Mutating a two-helix minibinder against a DUF4351 protein

A leucine, one helical turn beyond a pair of glycines, sits midway along a helical site on the target, a DUF4351 domain-containing protein from Cyanophyceae. All structures and binding outcomes here come from computation, not measurement.

Target sequence: MLPEESKFIMRLAPLYEQDREKAIQQEEAIGLQQGEANLLLRLLNRRFSQLPSHITETIQKLTVEQLEDLGEALLDFKSQADLINWLNQA

Starting binder, 67 residues: NPSDNKELIEWIRIRAEKIKERGRKIYDRKEAQAGSEEEKKEVREEEEKRENRFQRVFDRLIEEIKQ

Predicted complex (target, then binder):
């Protein structure tokens, strides 16, 4: 490796590592979001029978923050209508 | 059916532990990136708040299955 190529690589390595760390963090966040959504869907499907697919898809796309808000709110839901109303406000 | 419920409860406990483990990795990284002890304290408090909210949902799910 030539000295100039070594200097060039040393300048780029921190940026490369920063991008790799960002990708790992995004993958971890996606895994958390998917895990929470699947758990909540298991509860909702048990409680209110099979949800329509468009409701399932909506829940699968909520952010982690929204999923945790849904988790608190569902404790008070009495019917599927309460879920649908909550999703329309979110 | 109580025996089927026992298997379902165990499945849910395993999934809940995996969710907690992934969350812990996320918050450990956030704490490592924090610039001060005050920021590290805020990260730990945020993690605890989120885990408590998750635990309430998990506990309710288990309670409903047992009924």

Each variant is compared with the baseline, the best design so far. Target residues are marked as such; all others belong to the binder.

Problem: I only have budget for variants that improve predicted binding. Does Ile19Val+Arg22Tyr qualify? In helix 1, Ile19 rests against target Gly35, Glu36 and Leu39, and Arg22 against target Gly31 and Leu32.

Solution: It qualifies; predicted binding rises sharply, and this becomes the baseline. Val19 keeps only target Gly35, while Tyr22 adds target Glu28. A flat ring may suit the surface that glycine leaves open, though neither mutation is tested alone.

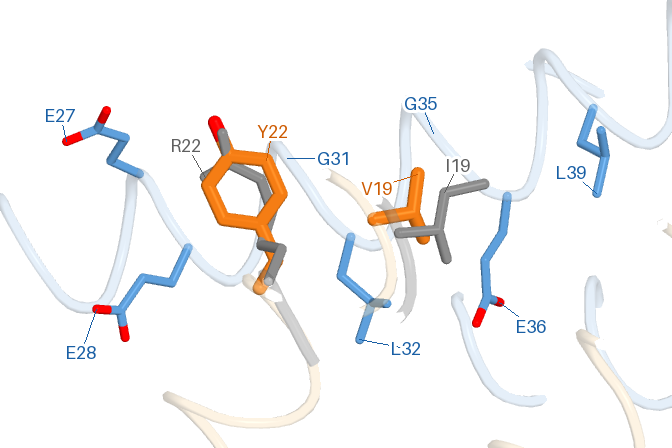
Ile19Val+Arg22Tyr beside target Gly31, Leu32 and Gly35, with old side chains gray, new ones orange and target residues blue. Dashes in these pictures mark polar contacts in a single prediction; the text follows the consensus of the predictions, so the two can differ.

Problem: If we introduce Tyr22Trp+Arg29Tyr+Glu64Ile, should we expect improvement? Tyr22 covers target Glu28, Gly31 and Leu32. Arg29 forms a salt bridge with target Glu28, as Glu64 in helix 2 does with target Arg47.

Solution: No, expect a steep decline. The binder shifts, Trp22 loses target Glu28, and both salt bridges disappear. Losing charge pairs at both ends of the site probably contributes.

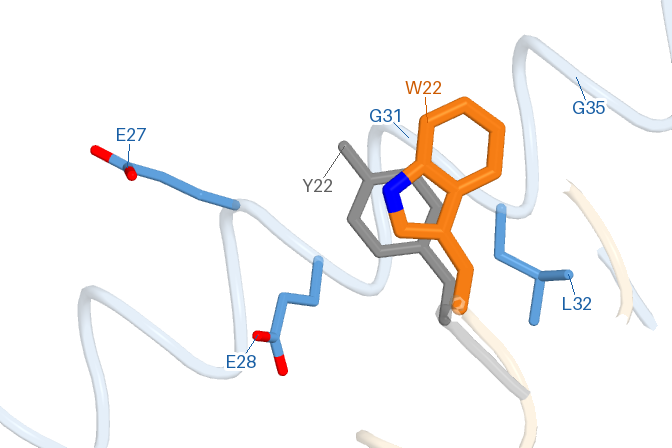
Tyr22Trp beside target Glu28, Gly31 and Leu32.

Problem: Does Arg29Thr+Leu61Val weaken or strengthen binding? Arg29 meets target Gln25 and Glu28, and Leu61 in helix 2 meets target Leu39, Arg42 and Leu43.

Solution: It greatly weakens predicted binding. Thr29 keeps only target Gln25, and Val61 only target Leu43. Both replacements may be too short.

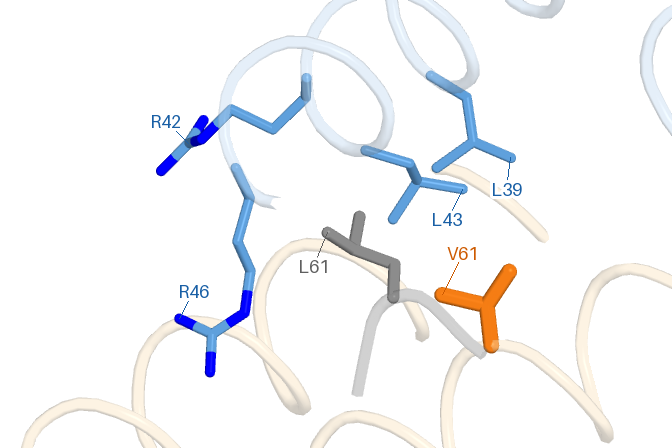
Leu61Val near target Leu39, Arg42 and Leu43.

Problem: Does Gly23Ala+Arg29Ala retain less affinity than the baseline? Gly23 in helix 1 grazes target Leu32, while Arg29 pairs with target Glu28.

Solution: Yes, its predicted affinity is far lower. Ala23 adds no firm contact, the salt bridge goes, and Val57 and Leu61 lose target Leu39. The missing link to target Glu28 is again a plausible cause.

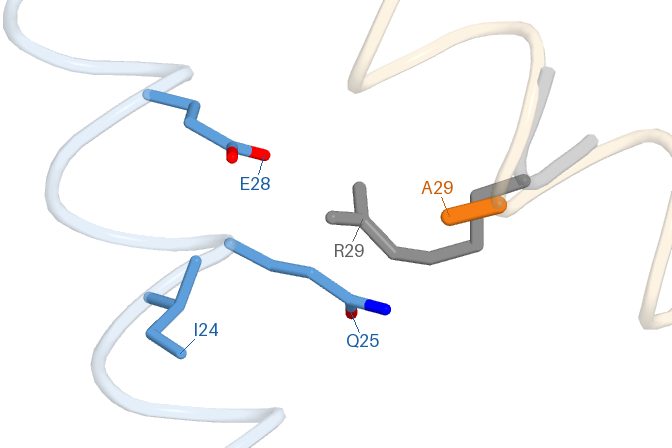
Arg29Ala beside target Ile24, Gln25 and Glu28.

Problem: Does Tyr22Ile+Phe58Ile reduce binding? Tyr22 lies across target Glu28, Gly31 and Leu32, and Phe58 in helix 2 touches target Leu39.

Solution: Yes, it reduces modelled binding. Both isoleucines keep those partners, so the local contacts offer no explanation. Elsewhere, Ile12, Lys25 and Val57 lose contacts, which may matter.

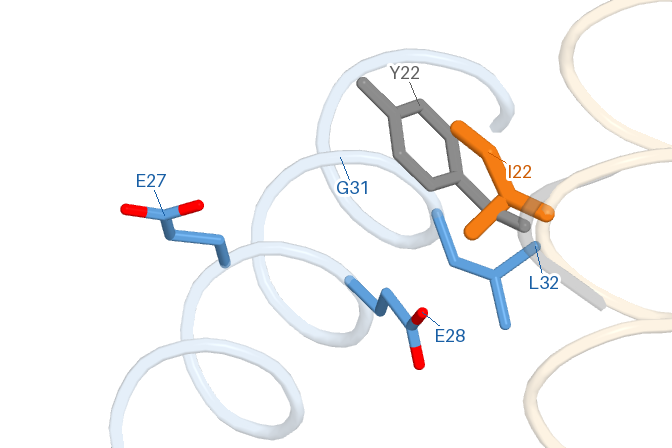
Tyr22Ile beside target Glu28, Gly31 and Leu32.

Problem: On a budget reserved for improvements, does Val19Ile+Val57Ile+Phe58Ile qualify? Val19 touches target Gly35, Val57 in helix 2 touches target Leu39, Leu40 and Gly71, and Phe58 touches target Leu39.

Solution: It qualifies; predicted binding goes up, and all three are carried forward. Ile19 regains its starting contacts, Ile57 lies along target Glu68, Gly71 and Glu72, and Ile58 keeps target Leu39. Asn5 now hydrogen-bonds to target Arg46, and Leu8 reaches target Arg42 and Leu43, suggesting that both helices settle better.

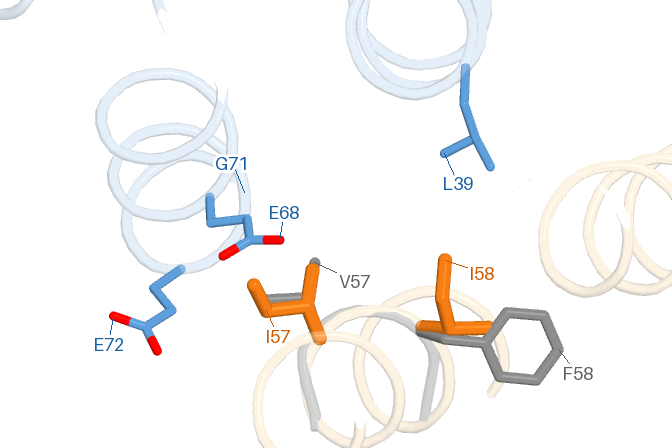
Val57Ile+Phe58Ile near target Leu39, Glu68, Gly71 and Glu72, with the old binder laid onto the new pose.

Problem: Should we expect Arg15Pro+Tyr22Leu+Phe54Met to improve the binder? Arg15 in helix 1 brushes target Leu39, Tyr22 covers the patch around target Gly31, and Phe54 in helix 2 meets target Glu36.

Solution: No, expect a large decline. Leu22 and Met54 keep the old partners, but Asn5 and Leu8 lose their recently gained contacts. Proline lacks the backbone hydrogen that a helix needs and may distort helix 1.

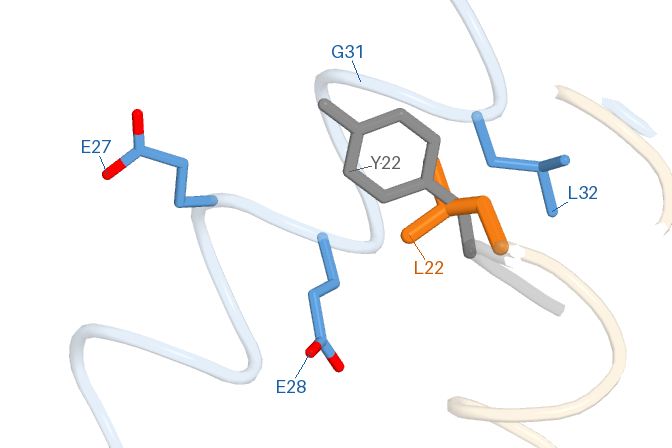
Tyr22Leu beside target Glu28, Gly31 and Leu32.

Problem: Does Asn5Thr+Glu21Gly weaken or strengthen binding? In helix 1, Asn5 hydrogen-bonds to target Arg46, and Glu21 has no lasting target partner.

Solution: Neither; predicted binding is steady, and the baseline stays. Thr5 only skims target Arg46 and Gly21 remains unengaged, so that hydrogen bond seems dispensable.

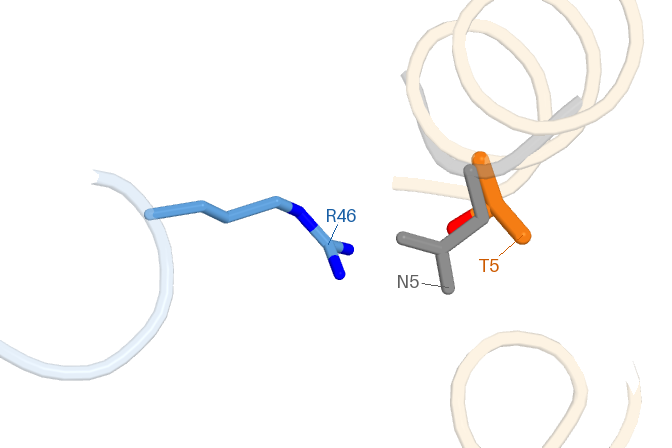
Asn5Thr beside target Arg46.

Problem: Does Gly23Met+Arg50His retain less affinity than the baseline? Gly23 scarcely reaches target Leu32, and Arg50 in helix 2 forms a salt bridge with target Glu68.

Solution: No, it is predicted to hold more, and becomes the baseline. Met23 settles against target Leu32, while His50 touches and hydrogen-bonds to target Glu68. Methionine plausibly fills a nonpolar gap while histidine preserves a polar link, but their contributions cannot be separated.

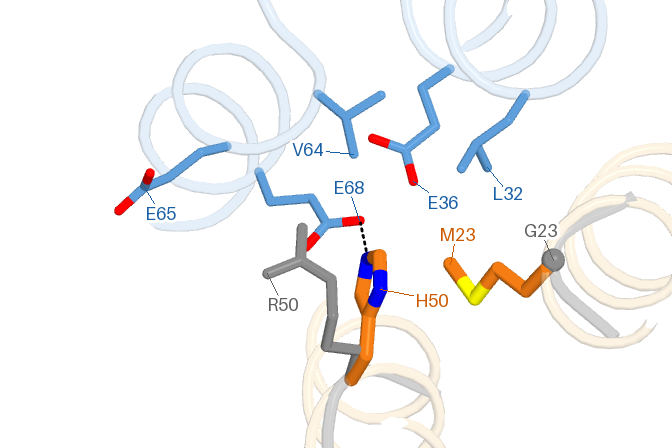
Gly23Met+Arg50His with target Leu32 and Glu68.

Problem: Does Glu21Gly+Tyr22Ile reduce binding? Glu21 has no steady target partner, whereas Tyr22 contacts target Glu28, Gly31 and Leu32.

Solution: No, computed binding holds, and the baseline is unchanged. Ile22 covers the same residues, although Lys25 loses target Glu28. An aromatic ring appears unnecessary in this setting.

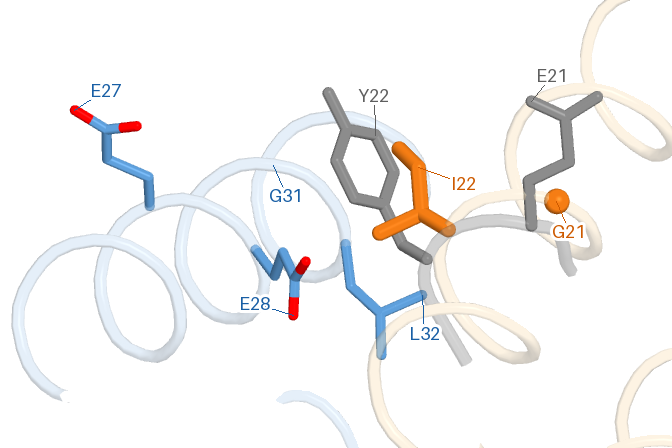
Glu21Gly+Tyr22Ile near target Glu28, Gly31 and Leu32.

Problem: I can only afford improvements, so does Leu8Arg+Ile12Leu qualify? Early in helix 1, Leu8 nestles among target Arg42, Leu43 and Arg46, and Ile12 touches target Leu43.

Solution: It doesn't; predicted binding goes down. Leu12 moves to target Leu39, and Arg8 brings positive charge close to target Arg46. Repulsion and lost packing against target Leu43 may outweigh a new salt bridge from Asp4 to target Arg46.

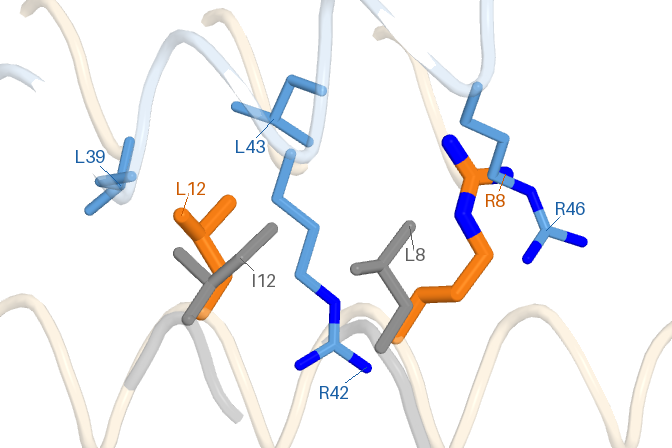
Leu8Arg+Ile12Leu near target Leu39, Arg42, Leu43 and Arg46.

Problem: If we introduce Leu8Glu+Arg53Glu, should we expect improvement? Leu8 touches target Arg42, Leu43 and Arg46, while Arg53 in helix 2 forms salt bridges with target Glu68, Asp69 and Glu72.

Solution: No, expect a decline. Glu8 pairs with target Arg42 but loses target Leu43. Glu53 makes no lasting contact, probably because the acidic patch repels it.

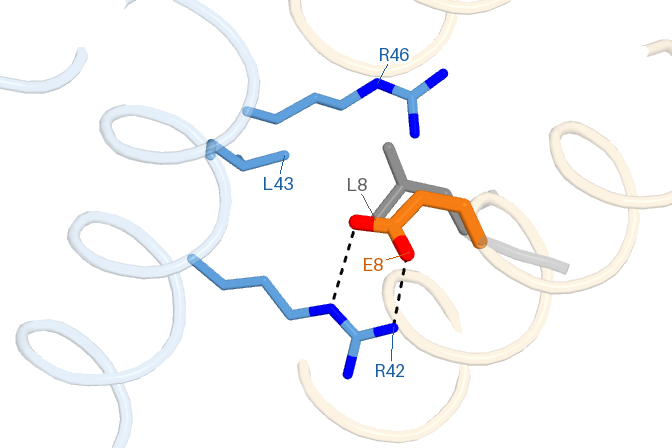
Leu8Glu beside target Arg42, Leu43 and Arg46.

Problem: Does Arg29His+Leu61Ile weaken or strengthen binding? Arg29 meets target Ile24, Gln25 and Glu28, and Leu61 now meets target Leu43, Leu74 and Leu75.

Solution: Neither; modelled binding is about level, so the baseline stands. Ile61 keeps only target Leu43. His29 hydrogen-bonds to target Glu28, perhaps preserving what tyrosine, threonine and alanine give up.

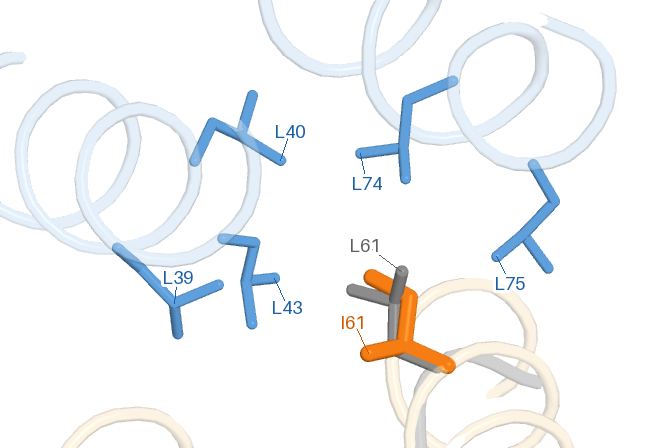
Leu61Ile among target Leu43, Leu74 and Leu75.

Problem: Does Glu10Ala+Tyr22Ile+Glu46Ala retain less affinity than the baseline? Tyr22 covers the patch around target Gly31, while the glutamates, one in each helix, lack steady target contacts.

Solution: No, predicted affinity is about the same, and the baseline remains. Ile22 covers that patch and the alanines stay unengaged. Ile19 loses target Leu39 and Lys25 loses target Glu28, apparently at little cost.

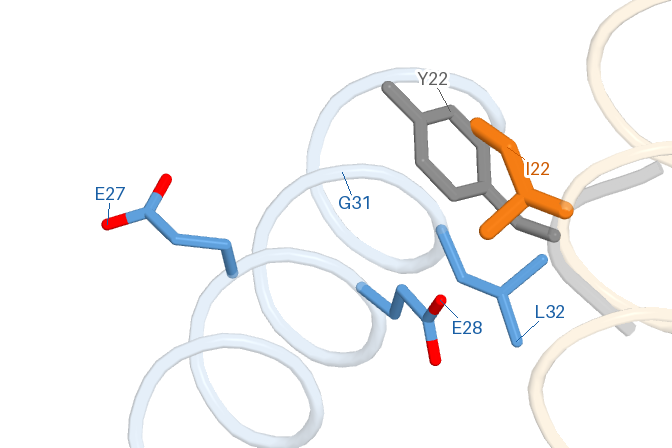
Tyr22Ile near target Glu28, Gly31 and Leu32.

Problem: Does Arg15Glu+Ile19Gly reduce binding? Arg15 brushes target Leu39, and Ile19 lies against target Gly35, Glu36 and Leu39.

Solution: No, predicted binding holds, and the baseline is kept. Glu15 stays marginal, while Gly19 gives up the isoleucine's packing and only grazes target Leu32. The contacts do not explain this tolerance.

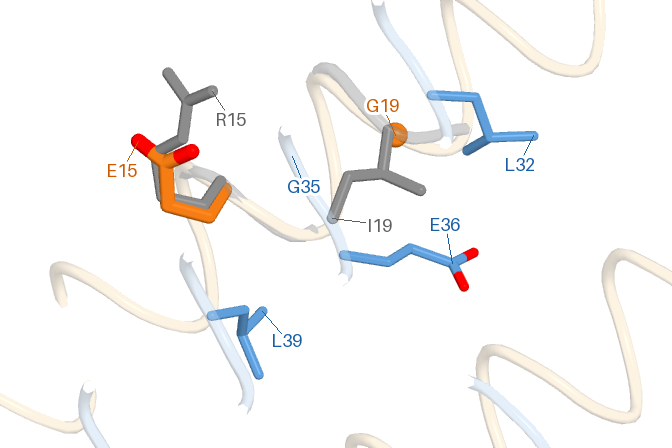
Arg15Glu+Ile19Gly near target Gly35, Glu36 and Leu39.

Problem: With budget only for gains, does Ile12Ser+Ala16Val+Met23Glu qualify? Along helix 1, Ile12 touches target Leu43, Ala16 skims target Leu39, and Met23 rests on target Leu32.

Solution: It doesn't; predicted binding falls sharply. Val16 stays marginal, Ser12 hardly reaches the target, and Glu23 disengages. Polar side chains are probably poor partners for these target leucines.

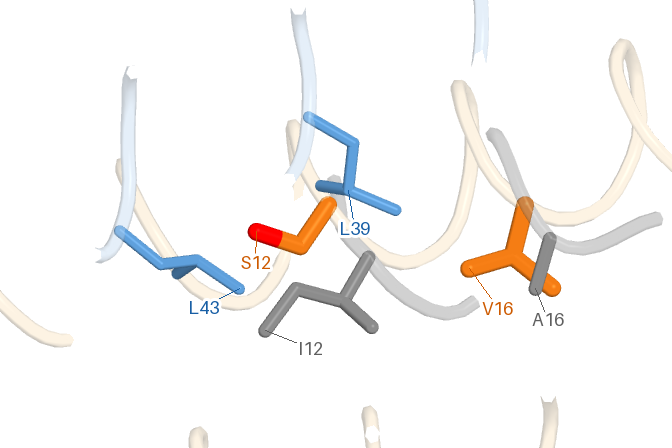
Ile12Ser+Ala16Val near target Leu39 and Leu43.

Problem: Should we expect improvement from Ala16Phe+Ile57His? Ala16 lightly touches target Leu39, and Ile57 lies along target Glu68, Gly71 and Glu72.

Solution: No, expect a large decline. Phe16 finds no steady target partner, His57 keeps only target Gly71, and Leu8 loses target Leu43. Histidine may fit poorly there, or the bulky phenylalanine may disturb the binder's own packing.

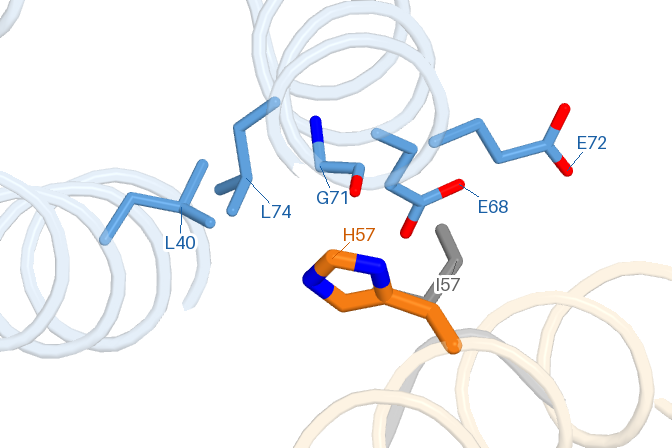
Ile57His beside target Glu68, Gly71 and Glu72.

The best design overall carries Arg22Tyr+Gly23Met+Arg50His+Val57Ile+Phe58Ile. It is predicted to bind far better than the start, with a confidently modelled interface.

Final sequence: NPSDNKELIEWIRIRAEKIKEYMRKIYDRKEAQAGSEEEKKEVREEEEKHENRFQRIIDRLIEEIKQ

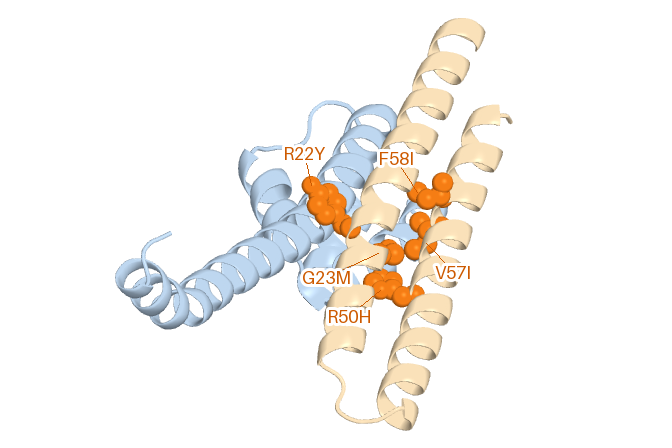
The final complex, with the target pale blue, the binder pale orange and side chains that differ from the start as orange spheres.

What does this target want from a binder? Because the mutations come in groups, each preference is an inference. The predictions favor nonpolar cover for its leucines: Leu8 and Ile12 on target Leu43, Met23 on target Leu32, Ile58 on target Leu39, and leucine or isoleucine at binder position 61. Over the glycines, they favor tyrosine at binder position 22 against target Gly31, with isoleucine comparable in the final setting, and Ile57 against target Gly71.

Around that core, they favor partners for the target's acids: arginine or histidine at binder position 29 for target Glu28, His50 for target Glu68, and Arg53 for target Glu68, Asp69 and Glu72. Binder positions 5, 10, 19, 21 and 46 appear tolerant. The predictions argue against proline within helix 1, either charge at binder position 8, polar replacements in the nonpolar core, an acid facing the acidic patch, and any residue at binder position 29 that lets go of target Glu28.